Researcher: The target is the error-prone repair protein UmuD from Hydrogenophilus: MYSTGFPSPAEHEWEKPLSLDRYLIAHPLATFFMRVGGDSLIAHGIHPGDILIVDRAVTPKVGDWVIAVEAGSFAVRCVERGQPLMVWGVVVGIARKLR

The starting nanobody, numbered sequentially rather than by an antibody scheme, is: QVQLQESGGGLVQAGSSLRLACAATGSTSSIRTMGWYRQAPGKQRGMVAIITSGGTTKYADSVKGRFTISRDNAKNTVYLQMNSLKPEDTATYYCHAEAIYPSSDIWLEVFYWGQGTQVTVSS

The two are predicted to dock like this:
Amino acid sequence: MYSTGFPSPAEHEWEKPLSLDRYLIAHPLATFFMRVGGDSLIAHGIHPGDILIVDRAVTPKVGDWVIAVEAGSFAVRCVERGQPLMVWGVVVGIARKLR
Amino acid sequence: QVQLQESGGGLVQAGSSLRLACAATGSTSSIRTMGWYRQAPGKQRGMVAIITSGGTTKYADSVKGRFTISRDNAKNTVYLQMNSLKPEDTATYYCHAEAIYPSSDIWLEVFYWGQGTQVTVSS
């Protein structure tokens, strides 16, 4: 099964309007949504209530935001040179509702 | 992390009953809410029923009185009893779980989905 539950009208792909699922989700079976609680990352543009789009099939690189495994839980981290992380998945997008 | 596995789907006649099960494995103590969503071809995925760890339930209007969600905490399994099935109930049914993972001053609410199980109701 390769469907994520998002529709894909294959025969007219060049006529498709932009959809956020097509824009943000490259690997549907490896993609997870996570809502952020707390405000410790506002200075980095990650706000309480944000939905992180996390792709487990993407190879992390320096400068990426990632979900790391720390002390048996998840943490939001930025990949830095020379700082090993146990990366669970790469944050490939953020969705924020303003209303 | 949590993995969800649905079972119990199938082809049945209108008016029949069917019982779906979803077993959760992995870090199941983090799960706060489990439930069922469904998606028919060409439609958006929609909530059918949810149940919290404390036993509070919520149902879509279209299934109230016909469907019952229940939870066996010892087995980390949620069930959907579907009675008086109609052709309009035909869909892929997806198990859903919401878990919360705390750290020191931030937490993440993670949304998990099963692979889905097909329910087809013939008239």

Where does it sit?

Modeller: Its CDR3 runs along the target strand from Phe32 to Gly37, pairing backbone to backbone, and also reaches target Leu41 and the strand around Phe74. All structures and outcomes here are computed predictions, untested by experiment.

Researcher: What about Thr56→Ser, Ile106→Tyr and Val110→Phe? Thr56, in CDR2, has no stable contact; Ile106 touches target Val36 and Leu41, and Val110 target Met34 and Phe74.

Modeller: The predicted effect is positive, making this the current lead. Tyr106 meets target Leu41 and Val76, hydrogen-bonding to the latter's backbone, while Phe110 lies against target Phe32, Met34 and Trp88. Ser56 stays uninvolved. Binder Asp105 gains a hydrogen bond to target Ser40, though Phe111 and Tyr112 lose target Phe33 and Phe32, respectively. The rings probably cover these hydrophobic patches better, but no substitution is isolated.

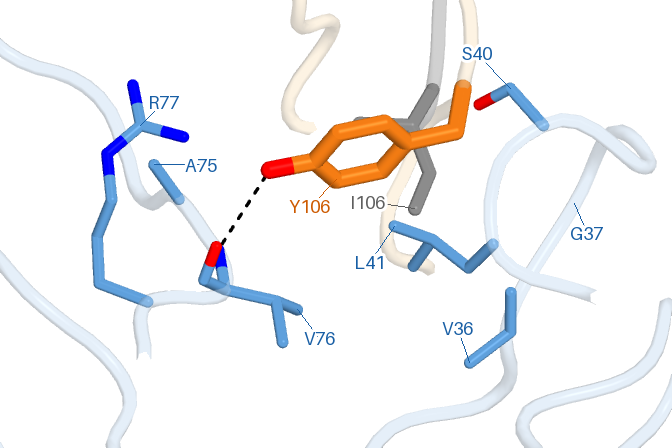
Ile106→Tyr, old side chain gray and new orange, with target Leu41 and Val76 in blue. Here and below, any dashes link polar atoms that lie close in one sampled model; the text follows the consensus of the predictions, so the two can differ.

Researcher: And Pro102→Thr, Tyr106→Thr and Phe110→Leu? That replaces both new rings and a proline grazing target Ser73 and Phe74.

Modeller: This variant scores far below the current lead and cannot be placed reliably. Smaller side chains may leave both patches underfilled.

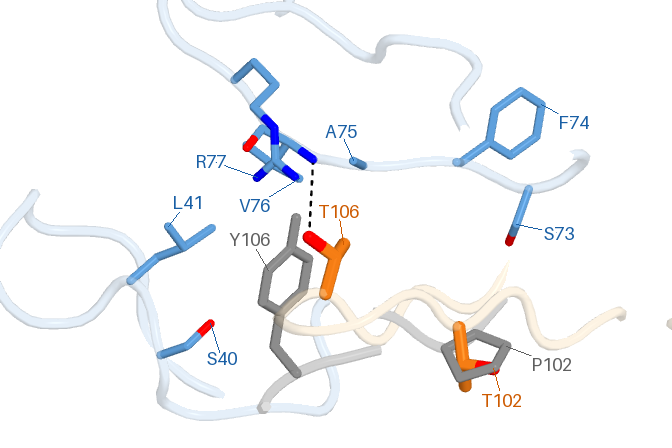
Tyr106→Thr and Pro102→Thr near target Leu41, Phe74 and Val76.

Researcher: Pro102→Glu with Asp105→Glu? The proline skims the target, and the aspartate hydrogen-bonds to its Ser40.

Modeller: The predicted effect is neutral, so neither is kept. Glu102 brushes target Ser73, and Glu105 retains the backbone bond to Ser40 without the side-chain one, which appears dispensable.

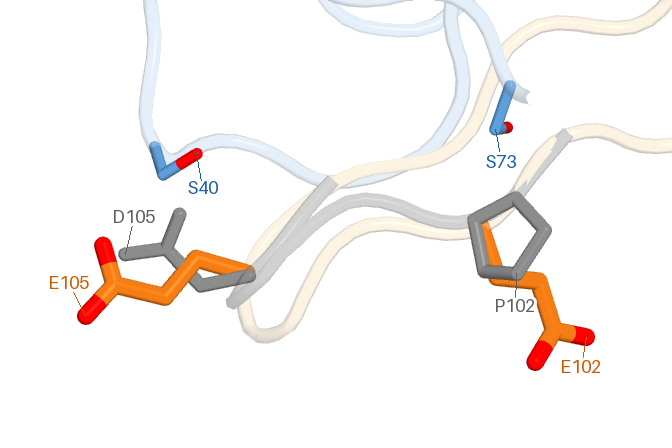
Asp105→Glu and Pro102→Glu beside target Ser40 and Ser73.

Researcher: Ser104→Gly with Phe111→Trp? Ser104 has no lasting contact, and Phe111 rests on target Arg35.

Modeller: The pair is favored by the calculation and joins the current lead. Neither new residue holds a steady contact, and binder Asp105 loses its bonds to target Ser40, so the contacts don't explain the gain.

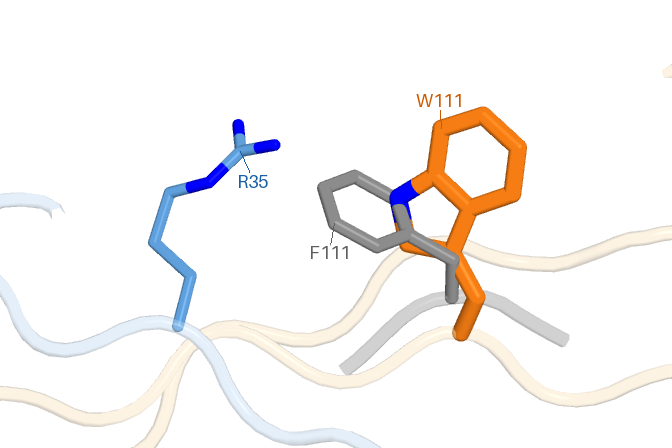
Phe111→Trp beside target Arg35.

Researcher: Asp105→Ile, Glu109→Asp and Phe110→Trp? Asp105 now skims the target's Gly38 to Ser40 loop. Glu109 has a backbone bond and salt bridge with target Arg35, and Phe110 touches target Phe32, Phe33, Met34 and Trp88.

Modeller: That is a much poorer predicted binder, with no dependable pose. Aspartate may be too short or tryptophan too bulky, but the three effects are inseparable.

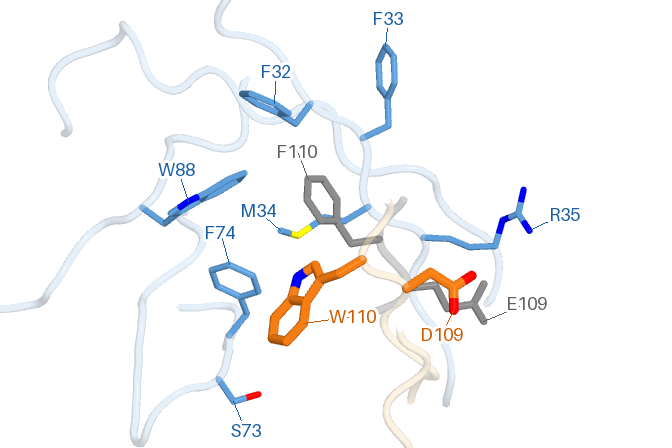
Phe110→Trp and Glu109→Asp, overlaid on the earlier pose, near target Phe32, Arg35 and Trp88.

Researcher: Ser103→Val, where serine lightly touches target Phe74 and Ala75?

Modeller: It scores level with the current lead and is dropped. Binder Val103 and Leu108 gain packing against target Ala75, apparently too little to matter.

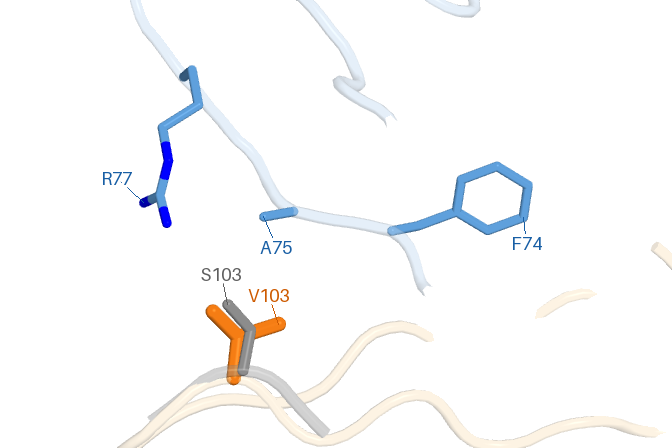
Ser103→Val near target Phe74 and Ala75.

Researcher: Glu98→Ala, at a CDR3 position with no stable contact?

Modeller: Predicted affinity is about unchanged, and Glu98 stays. Alanine also lacks a partner, which probably explains the tolerance.

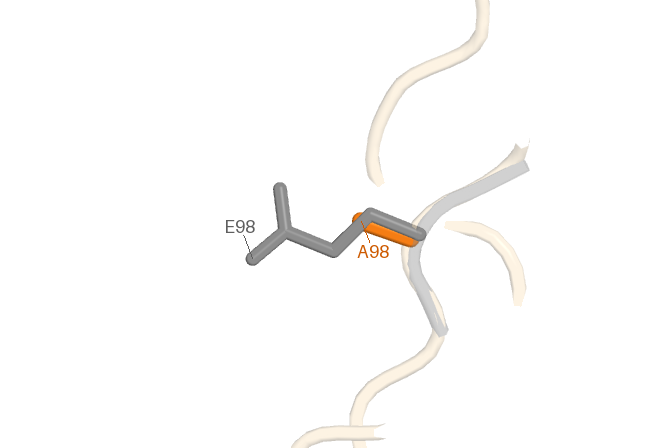
Glu98→Ala, with no target residue close enough to draw.

Researcher: Phe110→Glu alone, replacing the ring against target Phe32, Phe33, Met34 and Trp88?

Modeller: It is expected to reduce affinity sharply. Of those partners, Glu110 keeps only Met34. The likely cost is lost aromatic packing plus a charge on a greasy surface.

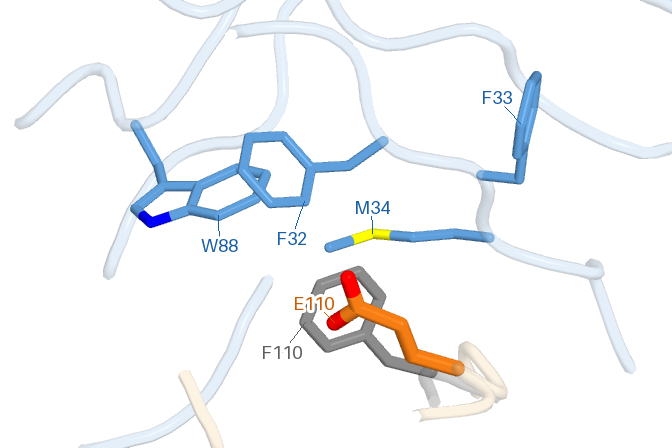
Phe110→Glu among target Phe32, Phe33, Met34 and Trp88.

Researcher: Tyr106→Asn with Phe110→Ala, changing that ring and the one on target Leu41 and Val76?

Modeller: The calculation strongly disfavors them. Asn106 hydrogen-bonds to target Ser40 instead, and Ala110 reaches only target Met34. Binder Trp111 picks up contacts, but these seemingly cannot replace two rings.

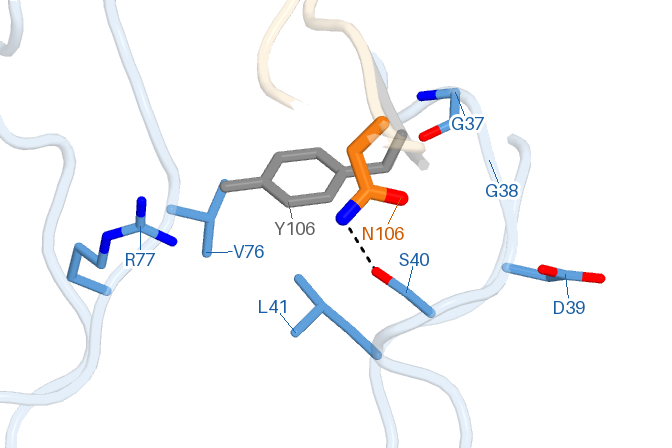
Tyr106→Asn near target Ser40, Leu41 and Val76.

Researcher: Asp105→Gly, where aspartate just grazes target Gly38, Asp39 and Ser40?

Modeller: This is expected to enhance affinity and is carried forward. Gly105 bonds through its backbone to target Ser40. Glycine may ease the turn, or it may help to remove a negative charge near target Asp39.

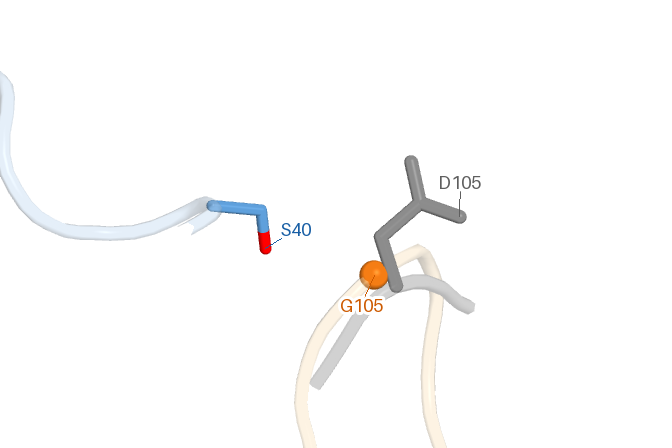
Asp105→Gly beside target Ser40.

Researcher: Tyr112→Ile? The tyrosine only brushes target Phe74.

Modeller: It scores below the current lead. Ile112 has no persistent contact, but so small a difference hardly explains the drop; perhaps tyrosine supports the loop's shape.

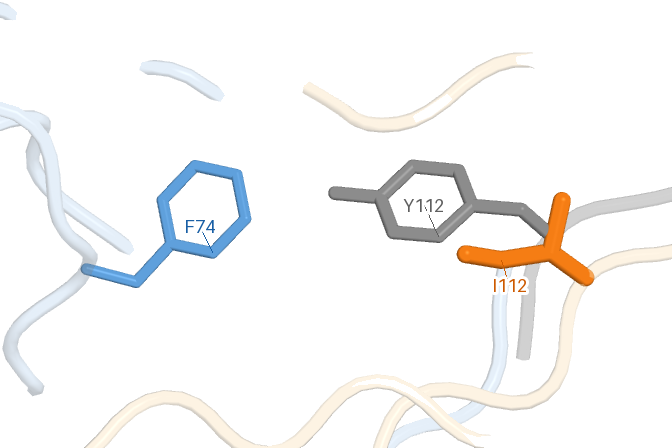
Tyr112→Ile near target Phe74.

Researcher: Ser103→Ile, Tyr106→Phe and Leu108→His? Ser103 makes glancing contact, Tyr106 bonds to target Val76, and Leu108 nestles among target Met34, Phe74, Ala75 and Val76.

Modeller: The predicted effect is strongly negative, and no trustworthy pose emerges. A polar histidine in that hydrophobic site and the missing tyrosine hydroxyl are both plausible causes.

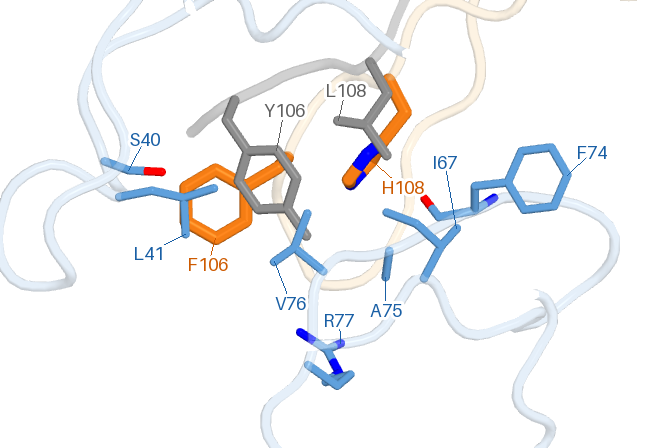
Leu108→His and Tyr106→Phe, overlaid on the earlier pose, near target Leu41, Phe74 and Val76.

Researcher: Glu109→Val? Glutamate lies against target Arg35 and pairs with its backbone.

Modeller: Valine scores far below it, leaving the placement uncertain. The long acidic side chain probably suits arginine, although the current lead shows no steady salt bridge there.

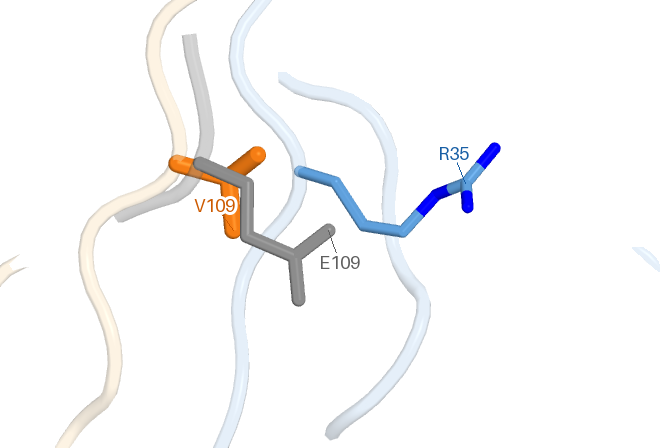
Glu109→Val, overlaid on the earlier pose, beside target Arg35.

Researcher: Tyr101→Asp, where the ring rests on target Ser73 and Phe74?

Modeller: It is a far poorer predicted binder, even though Asp101 keeps both contacts and adds a hydrogen bond to Phe74's backbone. That bond presumably cannot repay losing the ring and partly burying a charge.

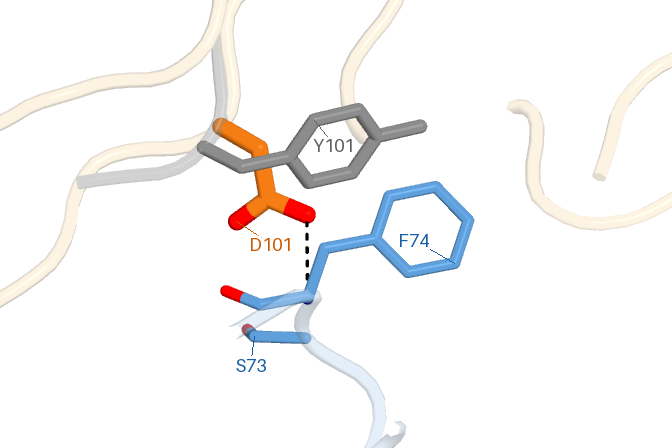
Tyr101→Asp against target Ser73 and Phe74.

Researcher: Ser27→Arg, Tyr101→Phe and Leu108→Val? Ser27, in CDR1, grazes target Gly72; the other two share target Phe74.

Modeller: They are heavily disfavored by the calculation. Arg27 bonds to target Gly72's backbone and Phe101 keeps the ring's contacts, but Val108 only skims its site. Valine's shorter reach is the likeliest cause, though it isn't isolated.

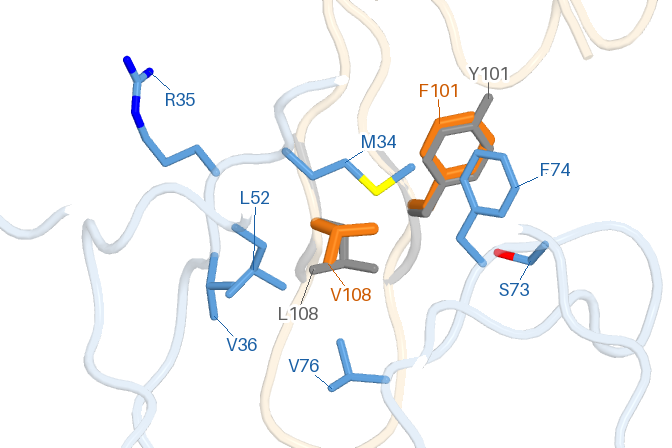
Leu108→Val and Tyr101→Phe near target Met34, Phe74 and Val76.

Researcher: Tyr101→Phe with Tyr106→Asn? The first tyrosine touches target Ser73 and Phe74, the second target Leu41 and Val76.

Modeller: A large reduction in affinity is expected, with no convincing pose. Losing the ring at 106 would fit earlier variants, but Phe101 could contribute.

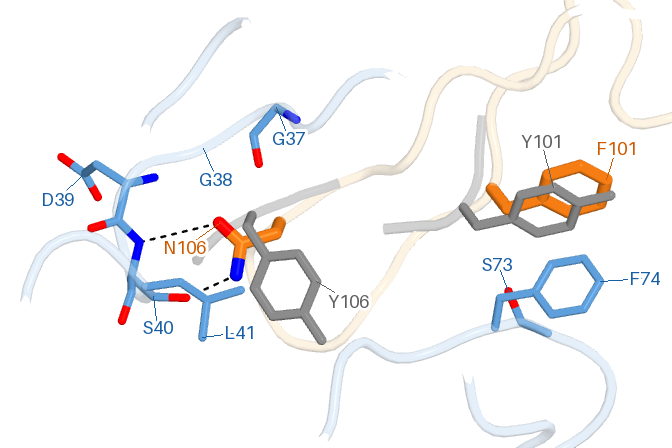
Tyr106→Asn and Tyr101→Phe near target Leu41, Ser73 and Phe74.

Researcher: Gly105→Asp with Phe110→Gln? Glycine bonds to target Ser40, and phenylalanine covers the patch around target Trp88.

Modeller: The predicted effect is negative. Asp105 loses that bond, and Gln110 touches only target Met34. The drop is milder than with Glu110, hinting that charge there adds a penalty, though restoring Asp105 clouds the comparison.

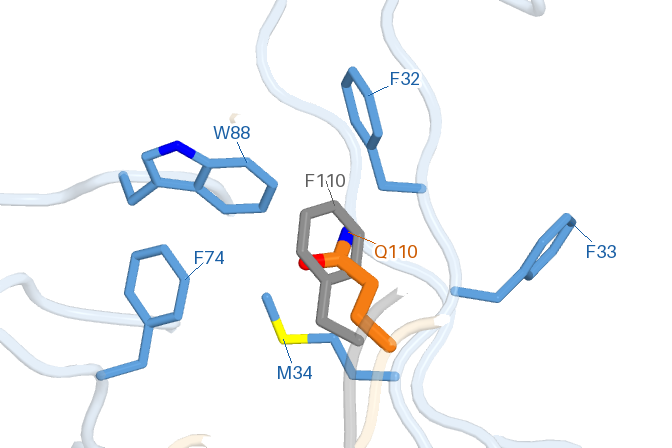
Phe110→Gln among target Phe32, Met34 and Trp88.

Researcher: Ser27→Leu with Tyr106→Gly? Serine skims target Gly72, and tyrosine holds target Leu41 and Val76.

Modeller: This variant scores far below the current lead. Leu27 remains marginal, while Gly106 loses the packing and hydrogen bond, which probably accounts for most of the drop.

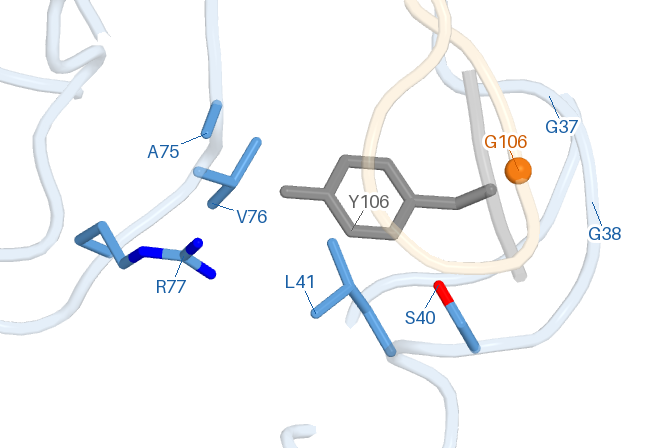
Tyr106→Gly near target Ser40, Leu41 and Val76.

Researcher: Trp107→His with Leu108→Tyr? Trp107 covers target Gly37 and Gly38, pairing with Gly37's backbone, and Leu108 sits between target Met34 and Val76.

Modeller: The calculation strongly disfavors the pair and gives no reliable placement. Tyrosine may crowd the leucine site, and histidine may cover the glycines less well.

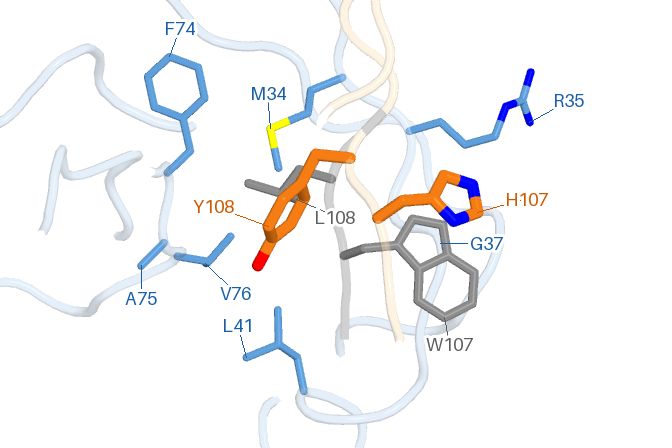
Leu108→Tyr and Trp107→His, overlaid on the earlier pose, near target Met34, Gly37 and Val76.

Researcher: Which design comes out best overall?

Modeller: The one carrying Thr56→Ser, Ser104→Gly, Asp105→Gly, Ile106→Tyr, Val110→Phe and Phe111→Trp. It is a far better predicted binder than the start, with a confidently modelled interface: QVQLQESGGGLVQAGSSLRLACAATGSTSSIRTMGWYRQAPGKQRGMVAIITSGGSTKYADSVKGRFTISRDNAKNTVYLQMNSLKPEDTATYYCHAEAIYPSGGYWLEFWYWGQGTQVTVSS

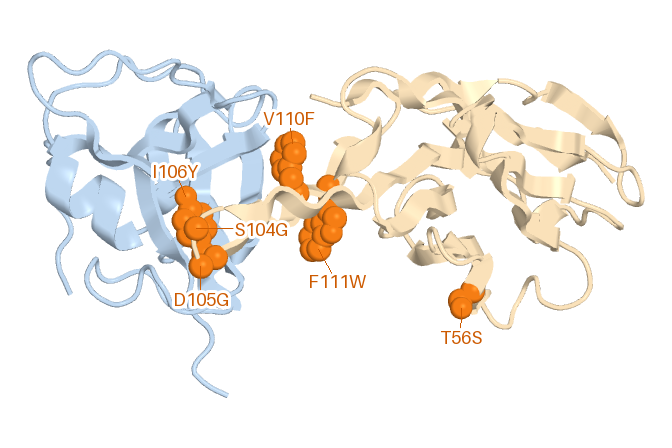
The final complex, target pale blue and binder pale orange, with side chains that differ from the start as orange spheres.

Researcher: So what does this target want from a binder?

Modeller: The predictions favor a CDR3 whose Trp107 and Glu109 pair with the backbone of target Gly37 and Arg35, with hydrophobic side chains alongside. These are Tyr106 on target Leu41 and Val76, Leu108 among target Met34, Phe74 and Val76, Phe110 on the target's Phe32 and Trp88 patch, and Tyr101 on target Phe74. They also favor glycines at 104 and 105, whose backbones bond to target Ser40.

Single substitutions argue against acidic residues at binder positions 101 and 110, valine at 109 and isoleucine at 112. Combined ones suggest, less firmly, avoiding small residues at 106 or replacing Leu108. Positions 98, 102 and 103 look more tolerant, and an added hydrogen bond is not expected to make up for lost hydrophobic packing.